Side-chain swaps in an antibody Fv against an AlpA family regulator

The target was an AlpA family transcriptional regulator from Rhodobacterales: MVEKTEKYRTFAEVASRYHTSRSTIYRWLSDPVARFPRPFRIGHRCLWRSADLDAFDEGFHQQSEGSSK

The starting Fv, with heavy (H:) and light (L:) chains each numbered sequentially: VH: EVQLVESGGGLVKPGGSLKLSCAASGFTISEGAMSWVRQTPEKRLEWVAMIRSDGSKKYYPDSVKGRFTISRDNAKNTLYLQMSSLRSEDTAMYYCARQILIGNGAYWGQGTLVTVSA VL: DIQMTQSPASQSASLGESVTITCLASQTVSYYLAWYQQKPGKSPQLLIYAASSLADGVPSRFSGSGSGTKFSFKISSLQAEDFVSYYCQQYFRIPATFGGGTKLEIK

Every complex described here was modeled, so the structures and outcomes are predictions rather than measurements.

Trial 1 combined L:Y31N and L:S53R. L:Tyr31 lay against target Val33 and Arg35, hydrogen bonding to the latter, while L:Ser53 grazed target Asp31. The pair gave a large predicted gain and became the parent, the design on which further swaps were made. L:Asn31 bonded to the Val33 backbone, L:Ser30 picked up a bond to Arg35, and L:Arg53 rested on Val33 and formed a salt bridge with Asp31. The new charge pair plausibly helped, though neither swap was tested alone.

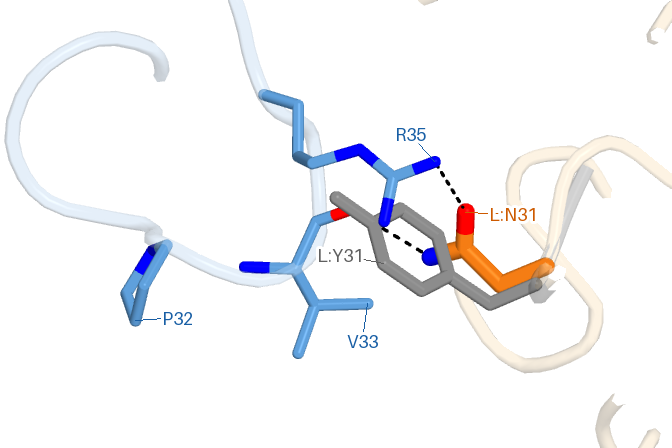
L:Y31N beside target Pro32, Val33 and Arg35, with the old side chain gray, the new one orange and target residues blue. Only one of the repeated predictions is pictured each time, with dashes for its possible hydrogen bonds; a bond that most other predictions lack is treated as absent in the text.

Trial 2 tried H:S53T and L:Y32D. The serine hydrogen bonded to target Asp54, and the tyrosine leaned on target Arg35. Predicted affinity decreased sharply, and the parent stayed. The complex could not be modeled reliably, so losing the aromatic surface against Arg35 is only a possible cause.

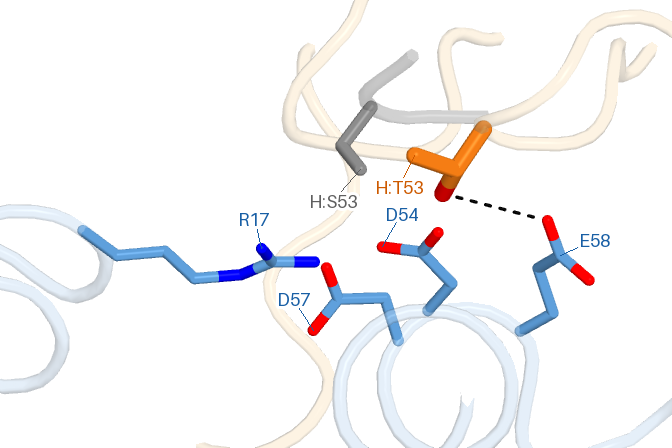
H:S53T with target Arg17, Asp54, Asp57 and Glu58.

Trial 3 made H:R52N, H:Y59H and L:I94W. H:Arg52 touched target Asp54 and formed a salt bridge with target Glu58, H:Tyr59 hydrogen bonded to that same glutamate, and L:Ile94 met target Phe60. The variant came out behind in the prediction. H:Asn52 still reached Asp54 and L:Trp94 still met Phe60, but H:His59 only brushed Glu58. Depriving that carboxylate of both polar partners was the likely cost.

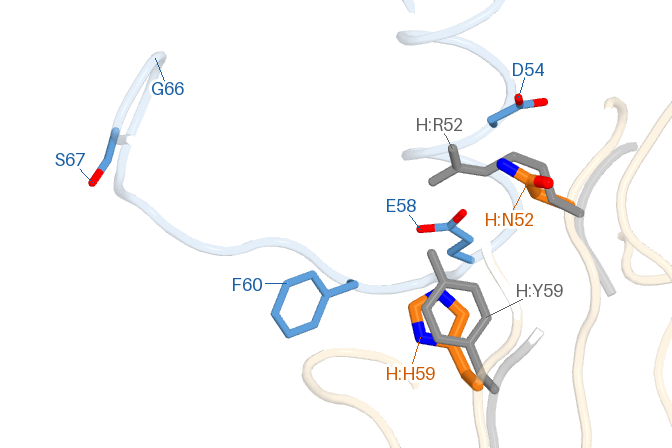
H:Y59H and H:R52N near target Asp54, Glu58 and Phe60.

Trial 4 paired H:M50T with H:K58Q. The methionine lay against target Glu58, while the lysine had no stable contact. The result was a predicted loss. Neither new residue engaged the target, and L:Asp56 lost its salt bridge to target Arg27. Threonine was probably too short to replace the methionine's packing.

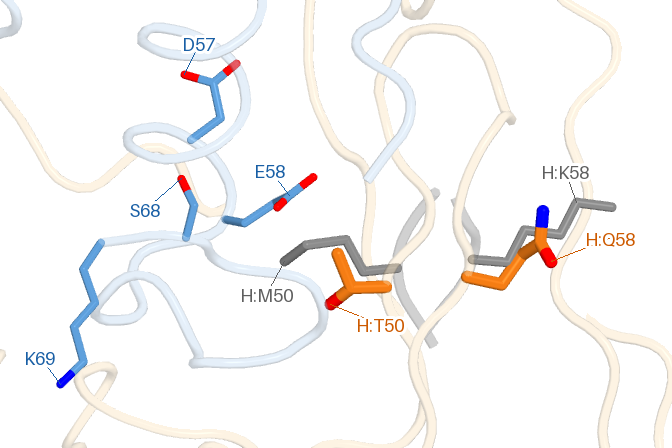
H:M50T and H:K58Q with target Asp57, Glu58, Ser68 and Lys69.

Trial 5 introduced H:G32R, at a glycine that skimmed target Arg17 and Asp57, and L:Y32E, at the tyrosine on target Arg35. This was computed to be strongly unfavorable, and no dependable binding mode emerged. An arginine might have crowded or repelled Arg17, and an acid again offered no evident substitute for the tyrosine ring.

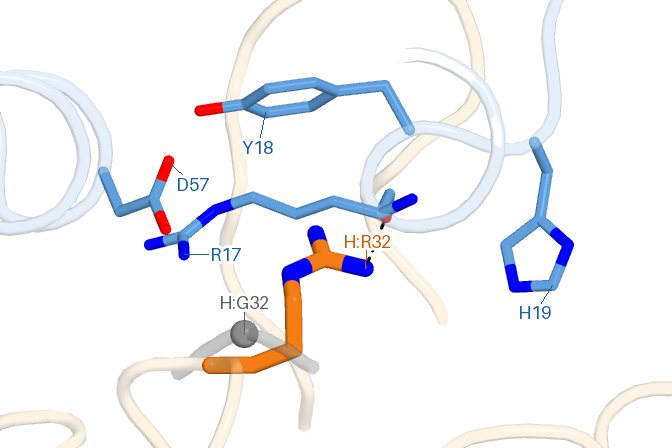
H:G32R with target Arg17, Tyr18, His19 and Asp57.

Trial 6 coupled H:G32R with L:N31S, replacing the asparagine bonded to the target Val33 backbone. It fell far behind the parent in the prediction, also without a trustworthy structure. Suspicion fell on the arginine shared with trial 5, although each partner swap could have done its own harm.

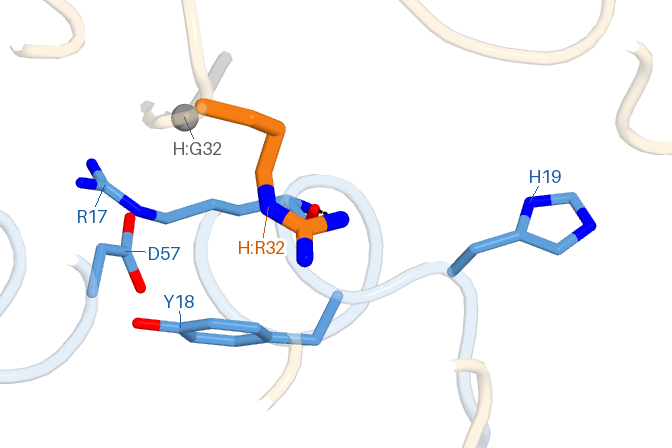
H:G32R shown against target Arg17, Tyr18, His19 and Asp57.

Trial 7 restored the original tyrosine through L:N31Y and added L:I94V. The outgoing residues contacted the target at the Val33 backbone and Phe60, respectively. A large predicted loss followed, and the Fv's placement was uncertain. Removing the backbone bond and shortening the hydrophobic side chain could each have contributed.

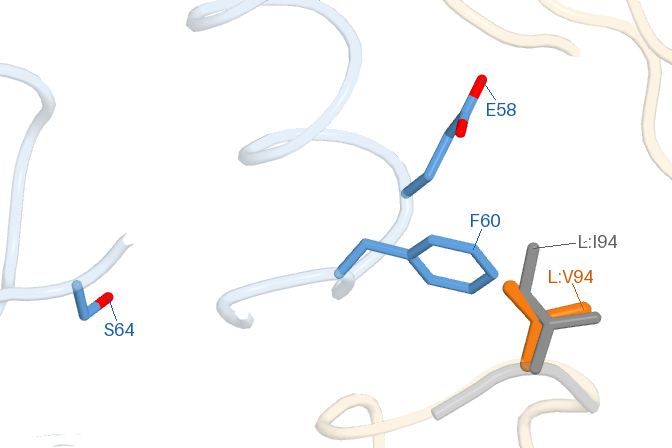
L:I94V with target Glu58, Phe60 and Ser64.

Trial 8 tested H:G26A and H:I102L. The glycine lay at the edge of target His19, and the isoleucine nestled among target Trp28, Phe36 and Phe56. Predicted affinity decreased. H:Ala26 stayed peripheral, and H:Leu102 kept the aromatic contacts and added target Ala34, but L:Ala50 and L:Arg53 lost their packing on target Val33 and Asp31, respectively. Leucine's different branching may have shifted how the Fv sat.

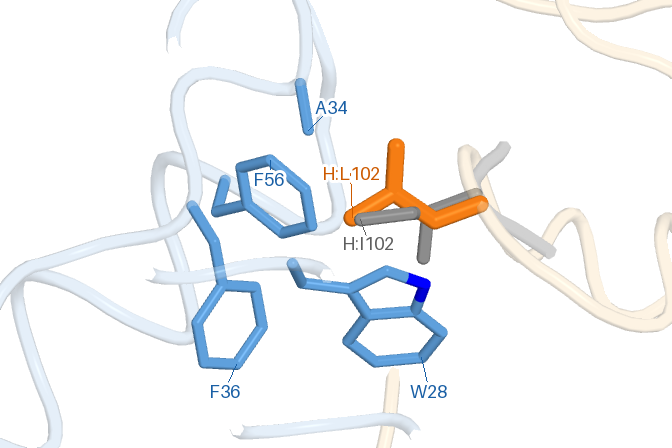
H:I102L among target Trp28, Ala34, Phe36 and Phe56.

Trial 9 made H:I100W and L:F92L, where the isoleucine had rested on target Tyr18 and the phenylalanine on target His61. The pair was computed to be highly unfavorable. With no reliable complex to inspect, crowding by tryptophan and loss of the ring contact with His61 remained conjectures.

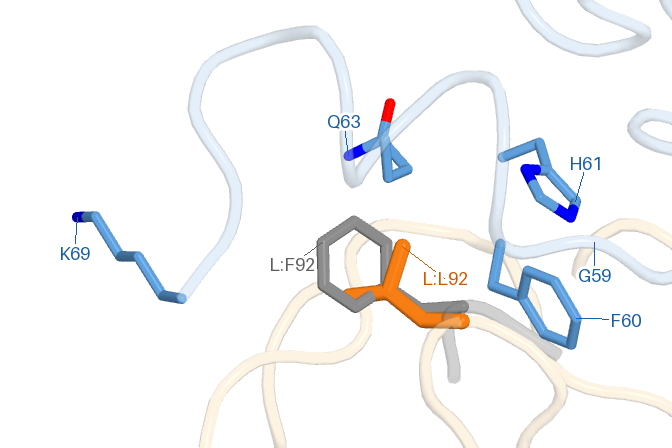
L:F92L near target Gly59, Phe60 and His61.

Trial 10 brought together H:E31D, H:G32E and L:Y32A. H:Glu31 touched and hydrogen bonded to target Ser16 and Arg17, H:Gly32 skimmed target Arg17 and Asp57, and L:Tyr32 covered target Arg35. The prediction put this variant behind. H:Asp31 retained only the backbone bond to Arg17, H:Glu32 bonded to target His19, and L:Ala32 no longer reached Arg35. New contacts around His19 apparently did not repay what the two shortened side chains gave up.

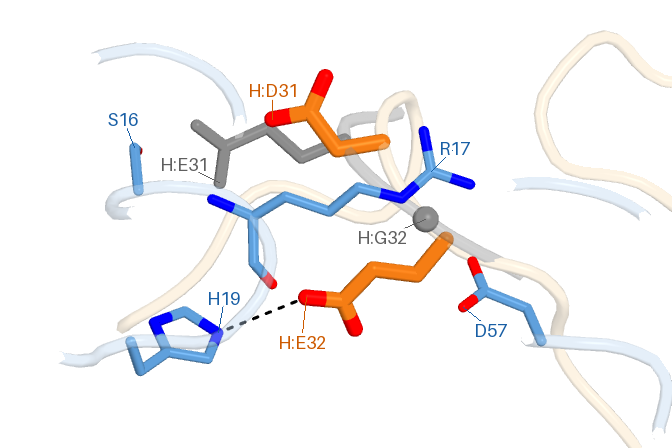
H:E31D and H:G32E with target Ser16, Arg17, His19 and Asp57.

Trial 11 combined H:Q99R, H:N104K and L:Y91H. H:Gln99 was in faint contact with target Asp57, as was L:Tyr91 with target Glu58 through Phe60, and H:Asn104 had no regular partner. Predicted affinity increased, and all three swaps entered the parent. H:Arg99 lay along Asp57 and Glu58 and bonded to their backbone, while L:His91 bonded to the target Gly59 backbone and met Phe60. H:Lys104 remained unengaged. Elsewhere, H:Arg98 gained a salt bridge to Asp57 but came near the like charge of target Arg17, and H:Glu31 released target Ser16. A firmer hold on the target's main chain likely explains the gain.

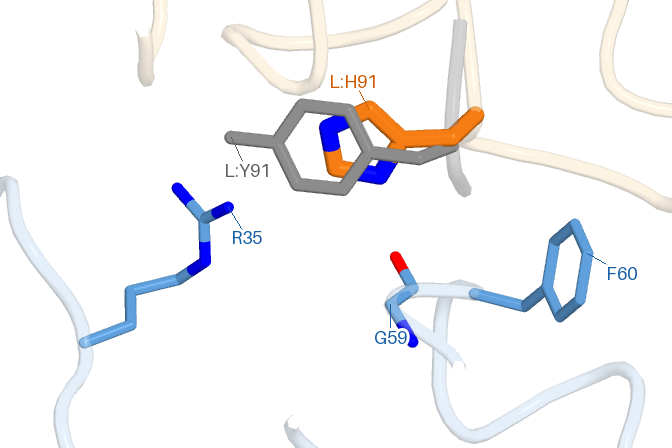
L:Y91H with target Arg35, Gly59 and Phe60.

Trial 12 applied H:R99N to that backbone-binding arginine and L:D56Y to the aspartate paired with target Arg27. The predicted loss was large. H:Asn99 scarcely reached target Asp57 and Glu58, and L:Tyr56 made no lasting contact. Either missing polar anchor could account for the decline.

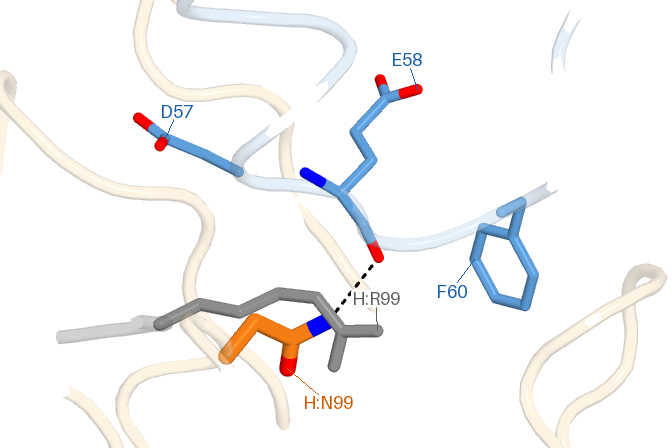
H:R99N with target Asp57, Glu58 and Phe60.

Trial 13 tried H:T28N and H:R98K. The threonine had no steady partner. The arginine bridged to target Asp57 and bonded to the target Arg17 backbone, close to that residue's positive charge. The variant came out ahead in the prediction and became the parent. H:Lys98 kept the backbone bond, shed both the salt bridge and the like-charge contact, and packed and hydrogen bonded with target His19. H:Phe27 also settled on His19, and H:Ile100 on target Tyr18. Since H:Asn28 stayed clear of the target, lysine's fit is the likelier explanation, though it was not isolated.

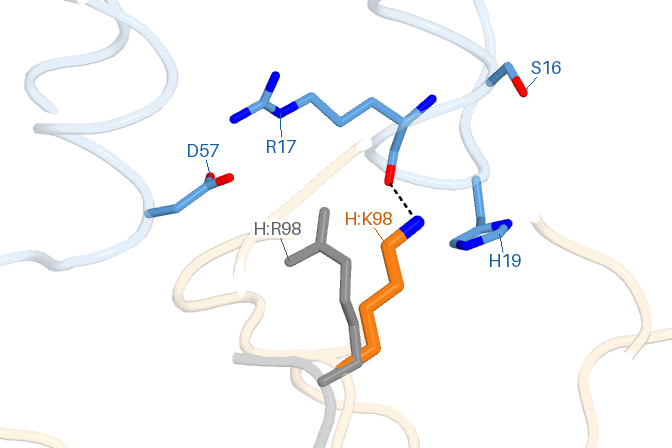
H:R98K with target Ser16, Arg17, His19 and Asp57.

Trial 14 made H:R52Y and L:R53N, replacing the arginines paired with target Glu58 and Asp31, respectively. Predicted affinity decreased steeply, and the model settled on no credible arrangement. Removing both salt bridges at once was the probable cause.

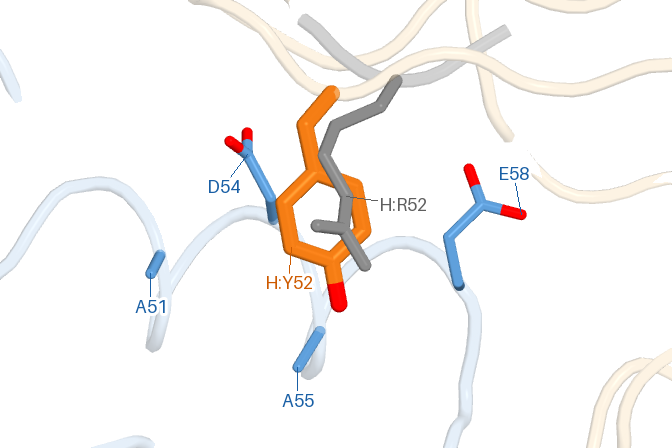
H:R52Y with target Ala51, Asp54, Ala55 and Glu58.

Trial 15 joined H:G32E, at the glycine bordering target Arg17 and Asp57, to L:H91M, at the histidine bonded to the target Gly59 backbone. It came out far behind in the prediction. L:Met91 still touched Gly59 and gained a main-chain bond with target Phe60, but the bond to Gly59 was gone. H:Glu32 merely grazed Arg17, while H:Phe27 left target His19 and H:Met50 left Phe60. The lost bond and looser packing may both have mattered.

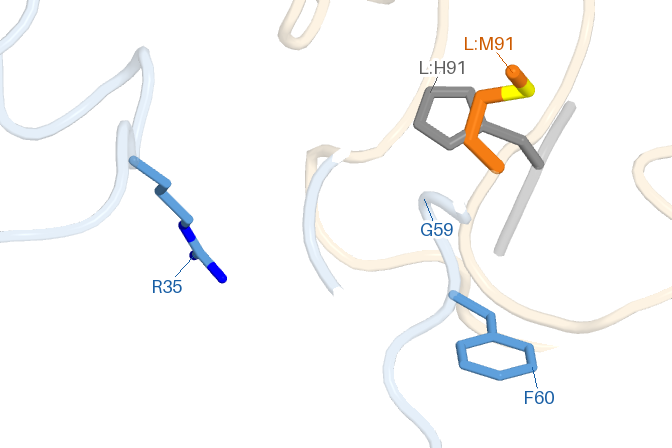
L:H91M with target Arg35, Gly59 and Phe60.

Trial 16 paired H:S53T with H:G103L. The serine hydrogen bonded to target Asp54, and the glycine just reached target Trp28. The swaps were computed to be very unfavorable. H:Thr53 touched Asp54 without the bond, and although H:Leu103 met target Tyr18 and Trp28, H:Glu31 lost its backbone bond to target Arg17 and H:Phe27 slipped off target His19. The added bulk seemingly displaced more useful contacts.

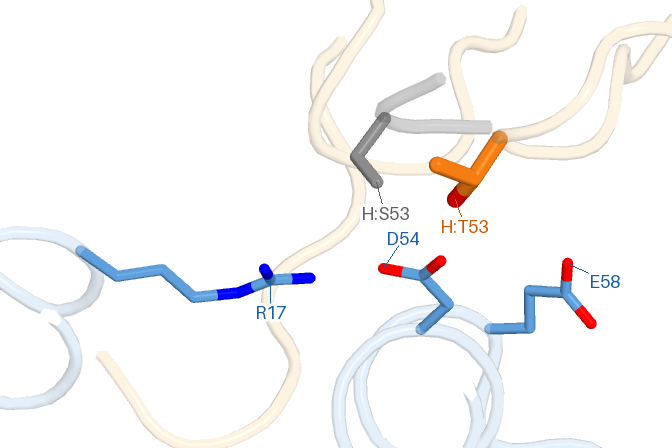
H:S53T with target Arg17, Asp54 and Glu58.

The best design was the parent from trial 13, carrying L:Y31N, L:S53R, L:Y91H, H:T28N, H:R98K, H:Q99R and H:N104K. It showed a large predicted gain over the start, with a confidently modeled interface.

Its sequence: VH: EVQLVESGGGLVKPGGSLKLSCAASGFNISEGAMSWVRQTPEKRLEWVAMIRSDGSKKYYPDSVKGRFTISRDNAKNTLYLQMSSLRSEDTAMYYCAKRILIGKGAYWGQGTLVTVSA VL: DIQMTQSPASQSASLGESVTITCLASQTVSNYLAWYQQKPGKSPQLLIYAASRLADGVPSRFSGSGSGTKFSFKISSLQAEDFVSYYCQQHFRIPATFGGGTKLEIK

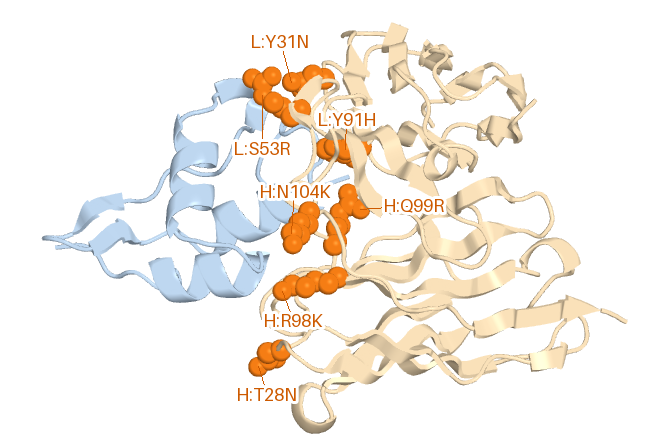
The final complex, with the target pale blue, the binder pale orange and side chains that differ from the start as orange spheres.

The predictions favored a binder that met the target's charges with H:Arg52 at Glu58, L:Arg53 at Asp31 and L:Asp56 at Arg27. They also favored hydrogen-bond donors able to reach the target backbone: H:Lys98 at Arg17, H:Arg99 at Asp57 and Glu58, and L:His91 at Gly59. In the final model, H:Ser53, H:Tyr59 and L:Asn31 added polar bonds to target Asp54, Glu58 and Arg35. Hydrophobic and aromatic support came from H:Ile100 and H:Ile102 against target Tyr18, Trp28 and Phe56, H:Met50 and L:Ile94 against target Phe60, and L:Tyr32 and L:Phe92 around target Arg35 and His61.

Because swaps always came in groups, single-position preferences are inferences. Within that limit, the predictions argued against enlarging H:Gly32 or H:Gly103, putting threonine in place of H:Ser53, removing the ring of L:Tyr32, or trading an established polar anchor for extra hydrophobic contact.